# A minibinder for the strand face of MnmE

A histidine on one of the target's β-strands is the landmark of this site, a ring touched by two different helices of the starting binder. Beside it lie isoleucine, leucine and phenylalanine side chains, interspersed with polar and charged groups. The target is a putative tRNA modification GTPase, MnmE, from Erysipelotrichaceae, and the sequence used may be just one domain of it.

Target sequence: MFENTIAAISTSLQDGAISIIRLSGDQAIEITQKIFDRNIMNAKSHTIHYGFIIDPDKNPVDEVLISIFRAPKTYTREDIVEINCHGGTFITRKILSMALSAGADLAKPGEFTQRAFYHGRIDLSQAEAVQDMIEASNNTAATMAIHGIKGSVKKITPTFD

Starting minibinder, 87 residues: DDDGDVDLENMEEAAKNPFIVKVMAHHFGNAKAFRKVAKKHGLSQEEFAKKIMRKGKKVVKKVMKLMAEAEEDESELEAYLEELAEQ

Backbone model:
Amino acid sequence: MFENTIAAISTSLQDGAISIIRLSGDQAIEITQKIFDRNIMNAKSHTIHYGFIIDPDKNPVDEVLISIFRAPKTYTREDIVEINCHGGTFITRKILSMALSAGADLAKPGEFTQRAFYHGRIDLSQAEAVQDMIEASNNTAATMAIHGIKGSVKKITPTFD
Amino acid sequence: DDDGDVDLENMEEAAKNPFIVKVMAHHFGNAKAFRKVAKKHGLSQEEFAKKIMRKGKKVVKKVMKLMAEAEEDESELEAYLEELAEQ
Repeated sequence: MFENTIAAISTSLQDGAISIIRLSGDQAIEITQKIFDRNIMNAKSHTIHYGFIIDPDKNPVDEVLISIFRAPKTYTREDIVEINCHGGTFITRKILSMALSAGADLAKPGEFTQRAFYHGRIDLSQAEAVQDMIEASNNTAATMAIHGIKGSVKKITPTFD
Repeated sequence: DDDGDVDLENMEEAAKNPFIVKVMAHHFGNAKAFRKVAKKHGLSQEEFAKKIMRKGKKVVKKVMKLMAEAEEDESELEAYLEELAEQ
């Protein structure tokens, strides 16, 4: 359904020592490869790769660690790349800009979560609610999450500009 | 020279780099078992990540392999992490 790969700055790190640029989509690894100095095209899921973000003139921009997560065992159910860089507004924004120039689109507000619901068909809170219902009704494990997904999918059917 | 994993020739040296340790703690912290075992043994996630890194390249690769193989059942990963925390 989603043909484009999105990128955004994550704000999950509290001490400011690390910034994270997250990509999600079929081209997440390919786009990151264009700006990274090590070969990651065949990297296995849940691996992490040390190297440098390189600008078009082959100059290093920052020392980074690249975390690779391959579909389907990811938050969005798509390939995810996290570029872990030094904290700092300039460096973080520059690396995001480079990812966008390499082919990513800037994520819309809530778009990572939107893709997670669309592709996964279940969220964690809905899965917990279905588990409680299954314990009461003796239903099979295969039906436990379906009811939660149907409600969430209907609420996040997007209209894109 | 691994299959696209982290270049680990200098894992002990990497454990001395605060930036690398913080990133490794975040990466391992994607697994509930990592967070659980660290807490059980009174270690911060950074302390536990550094402890794992000091075990060397093969240990780090095995942790990452077990994370990749786990879905909702992290019991094999948890057992291995418990072993590492006790050493």

All structures and binding outcomes here come from computation, not from experiment.

The binder lays its helix 2 across the target's strands. Helix 5 rests against the landmark His46, and an N-terminal loop runs past the target's Thr47, Ile48 and His49. Each mutant carries one swap and is compared with the reference, meaning the best design so far, which at first is the starting design.

## Helix 2, helix 5 and the N-terminal loop

What happens when the binder's Phe19, early in helix 2, is swapped to Gln? Predicted affinity stays about level, and the reference is unchanged. The phenyl ring lies against the target's Ile18, Glu63, Cys85 and His86, whereas the polar glutamine keeps only Ile18. The binder's Lys22 also leaves the target's Ala17 and Ile18, and its Asp7 loses a salt bridge to the target's Arg38. These contacts apparently contribute less than the size of the ring would suggest.

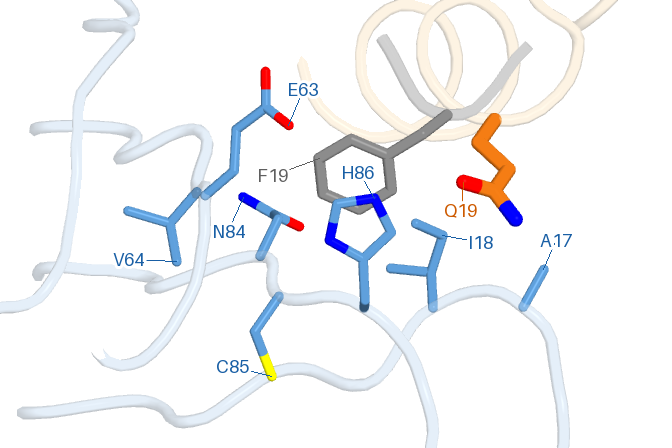
Phe19 to Gln near the target's Ile18, Glu63, Cys85 and His86, with the old side chain in gray, the new one in orange and target residues in blue. Each close-up shows one of several predicted models, with close polar atoms joined by dashes; the discussion ignores those that don't recur across predictions.

How does Met67 to Leu, in helix 5, fare? The swap is predicted to be tolerated, with no gain, so methionine stays. Both side chains rest on the target's His46. Leucine is shorter and branched, but it seems to offer the histidine ring much the same nonpolar surface.

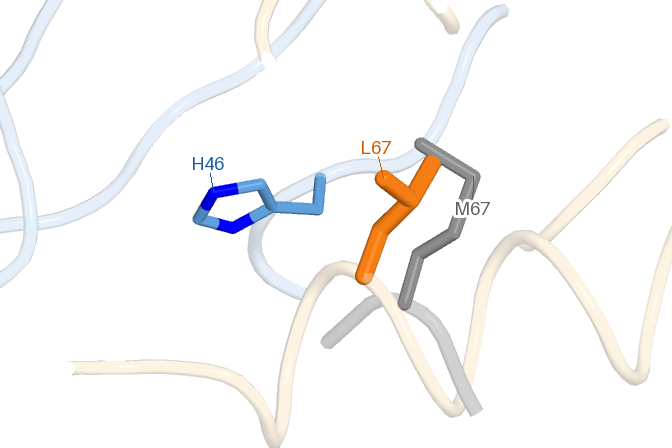
Met67 to Leu beside the target's His46.

What does Phe19 to Ala do in helix 2? This mutant comes out even in the prediction and is not kept. Like glutamine, alanine touches only the target's Ile18. The binder shifts its pose, its His27 settles against the target's Ser67, and its Lys22 again leaves the target's Ala17 and Ile18. Since both a polar side chain and a methyl group can replace the ring, position 19 is probably not an anchor.

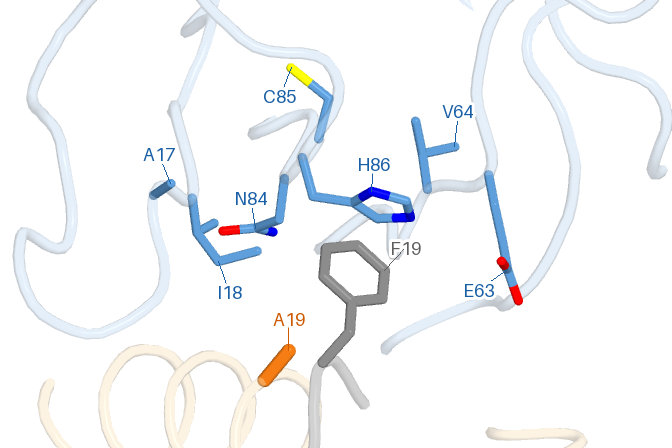
Phe19 to Ala, with the target's Ile18, Glu63, Cys85 and His86.

What is the effect of Asp3 to Phe, in the N-terminal loop? Predicted affinity hardly moves, and the reference stands. The aspartate only grazes the target's Lys44, and the phenylalanine finds no lasting partner. Elsewhere, the binder's Phe19 picks up the target's Leu65 while the Asp7 salt bridge to the target's Arg38 disappears. A hydrophobic ring has little to offer unless there is a surface to bury it against.

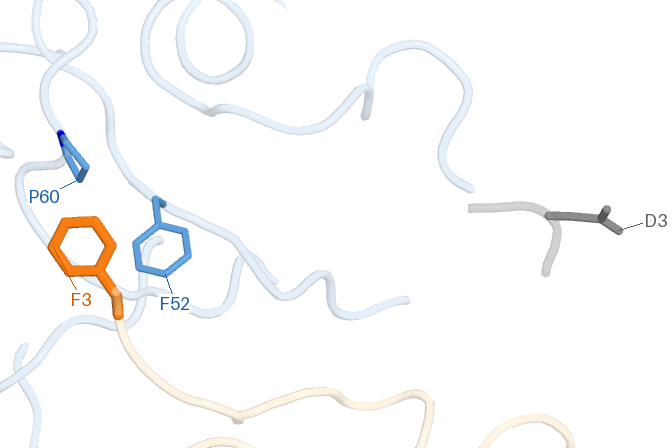
Asp3 to Phe, with the old binder laid onto the new pose and the target's Phe52 and Pro60 drawn.

## The middle of helix 2 and the start of the chain

How does the complex respond to Val23 to Leu, in the middle of helix 2? The swap is predicted to be severely damaging and is dropped. Valine nestles among the target's Ile18, Leu65 and Asn84. With leucine, the binder cannot be placed reliably, so there are no trustworthy new contacts to compare. One possible cause is shape: leucine branches one carbon farther from the backbone, which may push its bulk into the target.

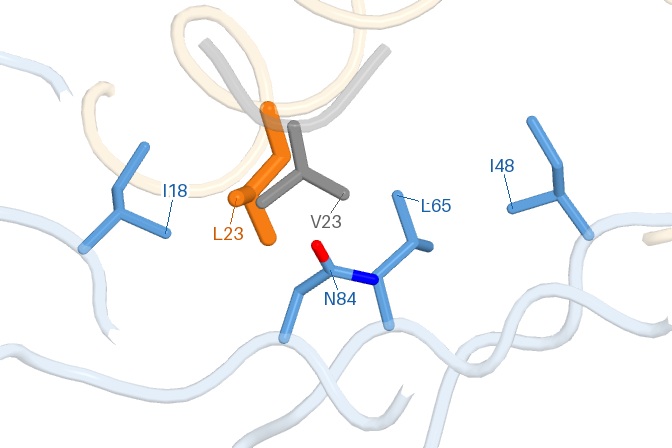
Val23 to Leu among the target's Ile18, Ile48, Leu65 and Asn84.

And Val23 to Ile, at the same spot? This swap is expected to leave affinity about where it is, so valine remains. Isoleucine keeps the packing with the target's Ile18, Leu65 and Asn84, and only the contact between the binder's Lys22 and the target's Ala17 is lost. Isoleucine and leucine are isomers, so volume alone cannot explain their different results. Isoleucine branches at the β-carbon, as valine does, and that shape may be what fits here.

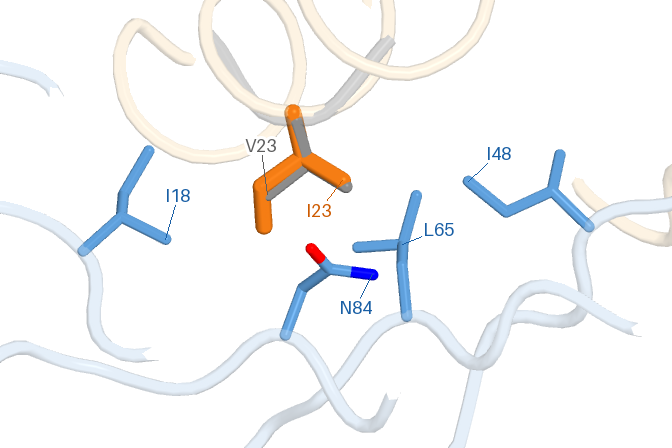
Val23 to Ile, with the target's Ile18, Ile48, Leu65 and Asn84.

Does Asp3 to Gln, in the N-terminal loop, make a difference? The mutant finishes level with the reference in the prediction and is set aside. The faint contact with the target's Lys44 goes, and glutamine forms nothing steady in its place. Acidic, aromatic and neutral polar side chains all behave alike here, which suggests that position 3 lies outside the working interface.

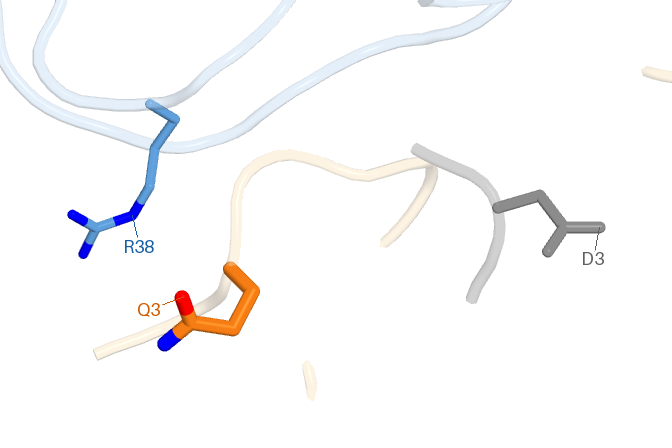
Asp3 to Gln, with the old binder laid onto the new pose and the target's Arg38 drawn.

## Around the target's Phe69

What follows from Asn30 to Tyr, farther along helix 2? Predicted affinity rises, and this mutant becomes the reference. Asparagine merely rests on the target's Phe69. Tyrosine keeps that contact, also lies against the target's Glu82, and forms hydrogen bonds to both Glu82 and Arg22. Its ring can cover nonpolar surface while its hydroxyl, able to donate and accept, meets charged groups. The longer reach to polar partners plausibly explains the gain, which comes despite the loss of the salt bridge from the binder's Asp7 to the target's Arg38.

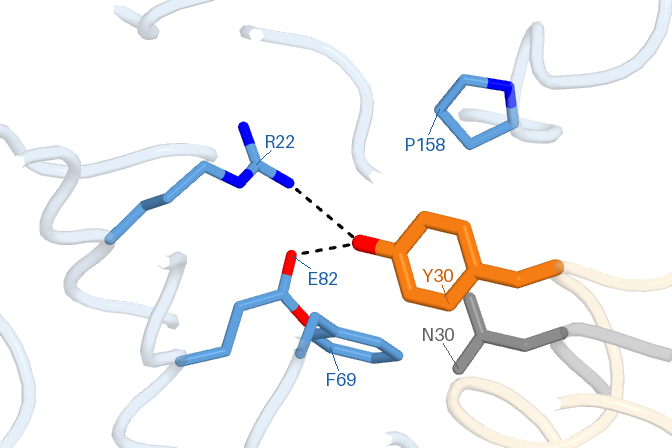
Asn30 to Tyr, with the target's Arg22, Phe69, Glu82 and Pro158.

With Tyr30 in place, what does Met67 to Trp do in helix 5? It is predicted to stabilize the complex, and the reference now carries both Tyr30 and Trp67. Methionine reaches only the target's His46, while the broad indole spans His46 and Phe69. A backbone hydrogen bond between the binder's Glu69 and the target's Lys73 is lost. Leucine, which touched His46 alone, made no difference, so the benefit probably comes from extending the packing to the neighboring aromatic ring.

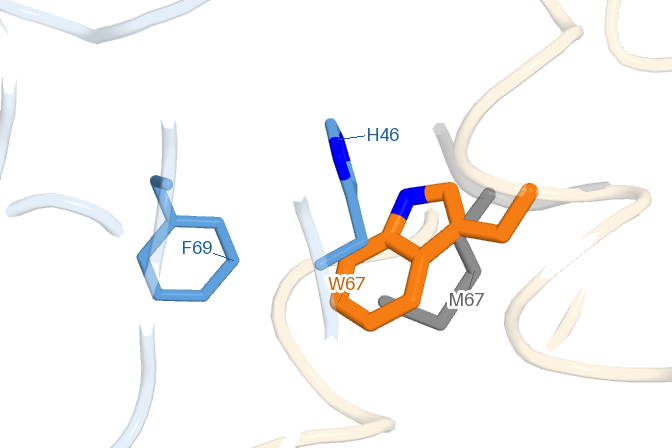
Met67 to Trp beside the target's His46 and Phe69.

How does Asp5 to Gln, in the N-terminal loop, compare? Predicted affinity is essentially unchanged, and aspartate is retained. In the current reference it only brushes the target's Ile48 and His49, and glutamine is just as loosely placed by His49 and Tyr50. Removing the charge and lengthening the side chain produces no firm interaction.

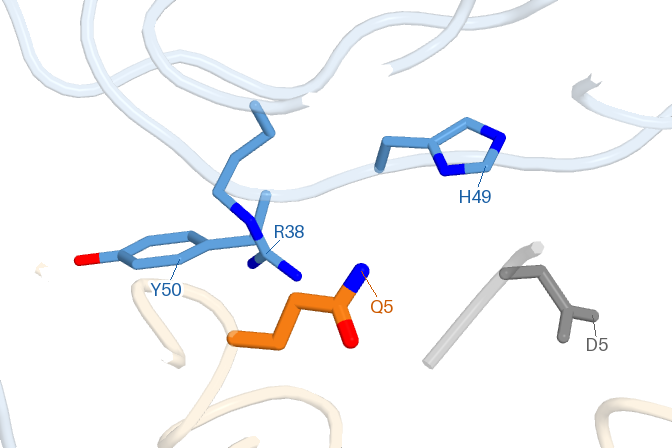
Asp5 to Gln, with the old binder laid onto the new pose and the target's Arg38, His49 and Tyr50 drawn.

What about Tyr30 to Gln, back in helix 2? The swap is predicted to be tolerated but brings no advantage, so tyrosine stays. In this reference, tyrosine hydrogen-bonds to the target's Arg22 and Glu82 and lies against Phe69, Glu82 and Pro158. Glutamine keeps just the Phe69 packing and the hydrogen bond to Glu82. The aromatic ring and the bond to Arg22 therefore look dispensable, at least with Trp67 present. What tyrosine and glutamine share, and the shorter asparagine lacked, is the bond to Glu82, making it the likeliest source of the earlier gain.

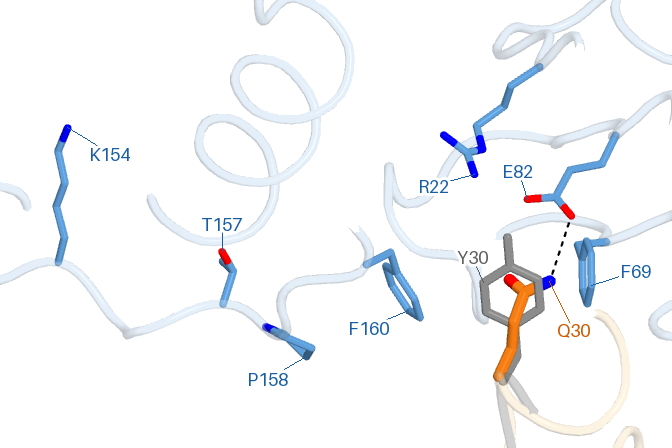
Tyr30 to Gln, with the target's Arg22, Phe69, Glu82 and Pro158.

## The central strands and their edges

What comes of Val23 to Tyr, in the middle of helix 2? Predicted affinity falls sharply, and the mutant is discarded. Tyrosine keeps valine's partners on the target, Ile18, Leu65 and Asn84, adds Cys85, and hydrogen-bonds to the backbone of Cys85 and His86. The binder's Asp7 also regains the target's Arg38, and its His27 touches the target's Thr47.

Its neighbors lose ground, however: the binder's Phe19 comes off the target's Ile18 and Leu65, and its Ile20 comes off Leu65. The large ring may be propping the helix away from the hydrophobic surface. That reading fits the leucine and isoleucine results, and shows why added hydrogen bonds need not mean a better fit.

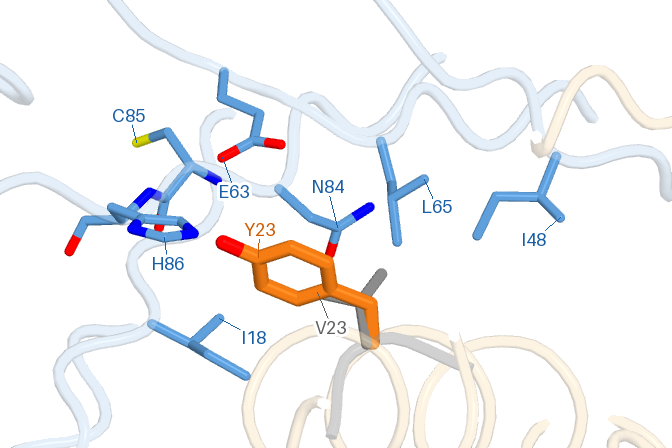
Val23 to Tyr among the target's Ile18, Leu65, Asn84, Cys85 and His86.

Does Asn17 to Ala, in the loop just before helix 2, change anything? The prediction puts it on a par with the reference, which is kept. Neither asparagine nor alanine holds a steady contact with the target, so removing the amide costs no interaction across the interface and creates none.

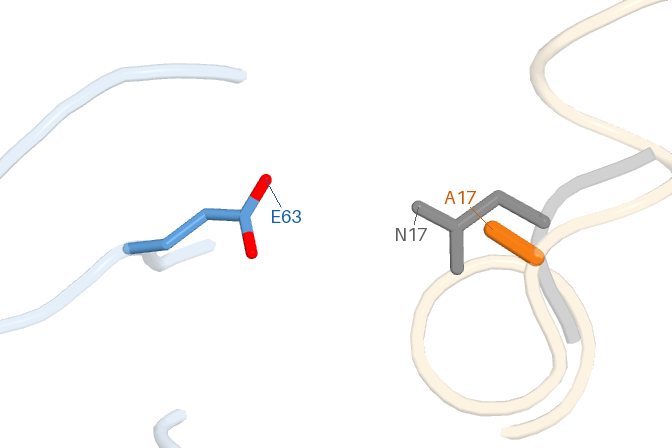
Asn17 to Ala, with the target's Glu63.

How does Leu8 to Phe, in the N-terminal loop, turn out? It is expected neither to enhance nor to reduce affinity appreciably, and leucine stays. Leucine has no stable partner, whereas phenylalanine reaches the target's Tyr50 and Leu65 as the binder's pose shifts. These are suitable neighbors for an aromatic ring, and the contacts alone do not explain why there is no gain.

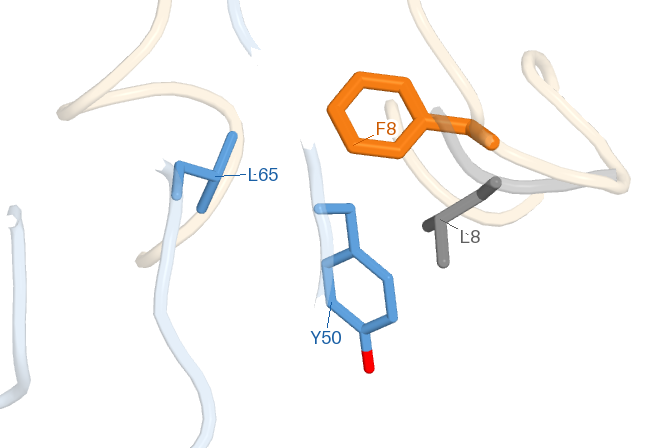
Leu8 to Phe near the target's Tyr50 and Leu65.

What is the result of Asp5 to Val, in the same loop? The swap is predicted to be neutral and is not carried forward. Valine skims the target's Ile48 and His49 just as aspartate does, and the binder's Lys22 gains a contact with the target's Gln14. Position 5 seems too loosely held for a hydrophobic side chain to profit from the nearby isoleucine.

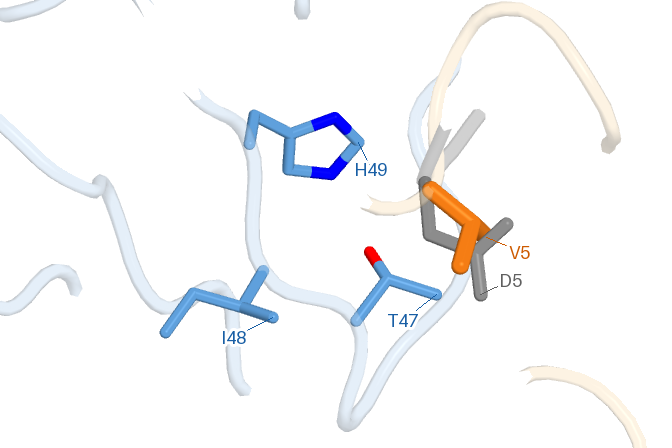
Asp5 to Val alongside the target's Thr47, Ile48 and His49.

What happens with His27 to Phe, in helix 2? The mutant comes out neither ahead nor behind in the prediction, so histidine remains. Histidine sits against the target's His46, Ile48, Ser67 and Phe69, with hydrogen bonds to Ser67 and the backbone of His46. Phenylalanine cannot make those bonds, but it keeps all the packing and adds the target's Thr47. Either the extra nonpolar contact offsets the lost bonds, or filling this space with a flat ring is what mainly counts.

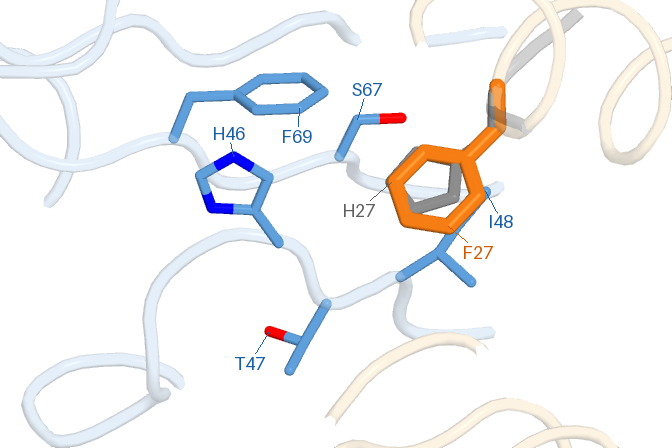
His27 to Phe among the target's His46, Thr47, Ile48, Ser67 and Phe69.

And Asp5 to Glu, in the N-terminal loop? Predicted affinity holds roughly steady, and the reference does not change. Aspartate lightly touches the target's Ile48 and His49, and the longer glutamate extends this to Thr47 and Tyr50 without gripping any of them. Together with glutamine and valine, this suggests that neither charge nor length matters much at position 5.

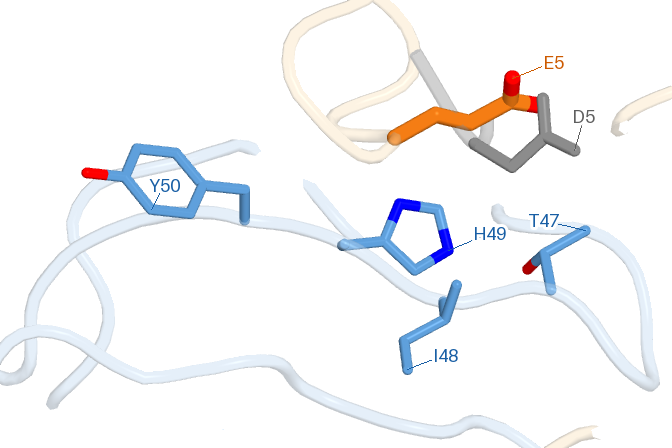
Asp5 to Glu, with the old and new side chains near the target's Thr47, Ile48, His49 and Tyr50.

## What this target wants from a binder

The best design combines Asn30 to Tyr with Met67 to Trp. It comes out far ahead of the starting design in the prediction, and its interface is modelled with confidence.

Final sequence: DDDGDVDLENMEEAAKNPFIVKVMAHHFGYAKAFRKVAKKHGLSQEEFAKKIMRKGKKVVKKVMKLWAEAEEDESELEAYLEELAEQ

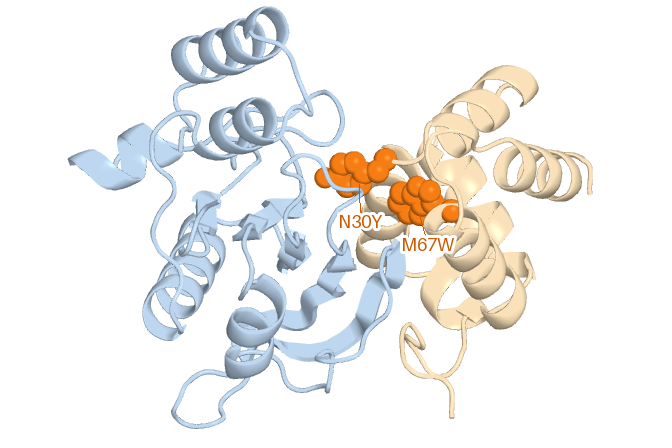
The whole final complex, with the target in pale blue, the binder in pale orange and the side chains that differ from the start as orange spheres.

The predictions favor a helix seated closely on the target's strands, with a compact, β-branched side chain at binder position 23. Valine or isoleucine suits the space among the target's Ile18, Leu65 and Asn84. Leucine and tyrosine are the choices to avoid there, as both are predicted to destabilize the complex strongly.

Around the target's Phe69, the predictions favor reach. Binder position 30 does best with a side chain that can hydrogen-bond to the target's Glu82, such as tyrosine or glutamine. Position 67 does best with tryptophan, broad enough to cover the target's His46 and Phe69 together. At position 27, either a histidine or a phenylalanine ring serves.

Other binder residues support the modelled interface but were never varied, so their preferences are unknown. Ile20 lies on the target's Tyr50 and Leu65, Met24 covers Ile48, and His26 hydrogen-bonds to Glu82. Gly4 makes a backbone hydrogen bond with the target's His49, and Ala68, Ala70 and Glu71 engage its Lys73.

Binder position 19 accepts much smaller or more polar side chains, and the swaps tried at loop positions 3, 5, 8 and 17 bring no predicted gain. The predictions favor preserving the close fit at position 23 and building outward around the target's His46, Phe69 and Glu82.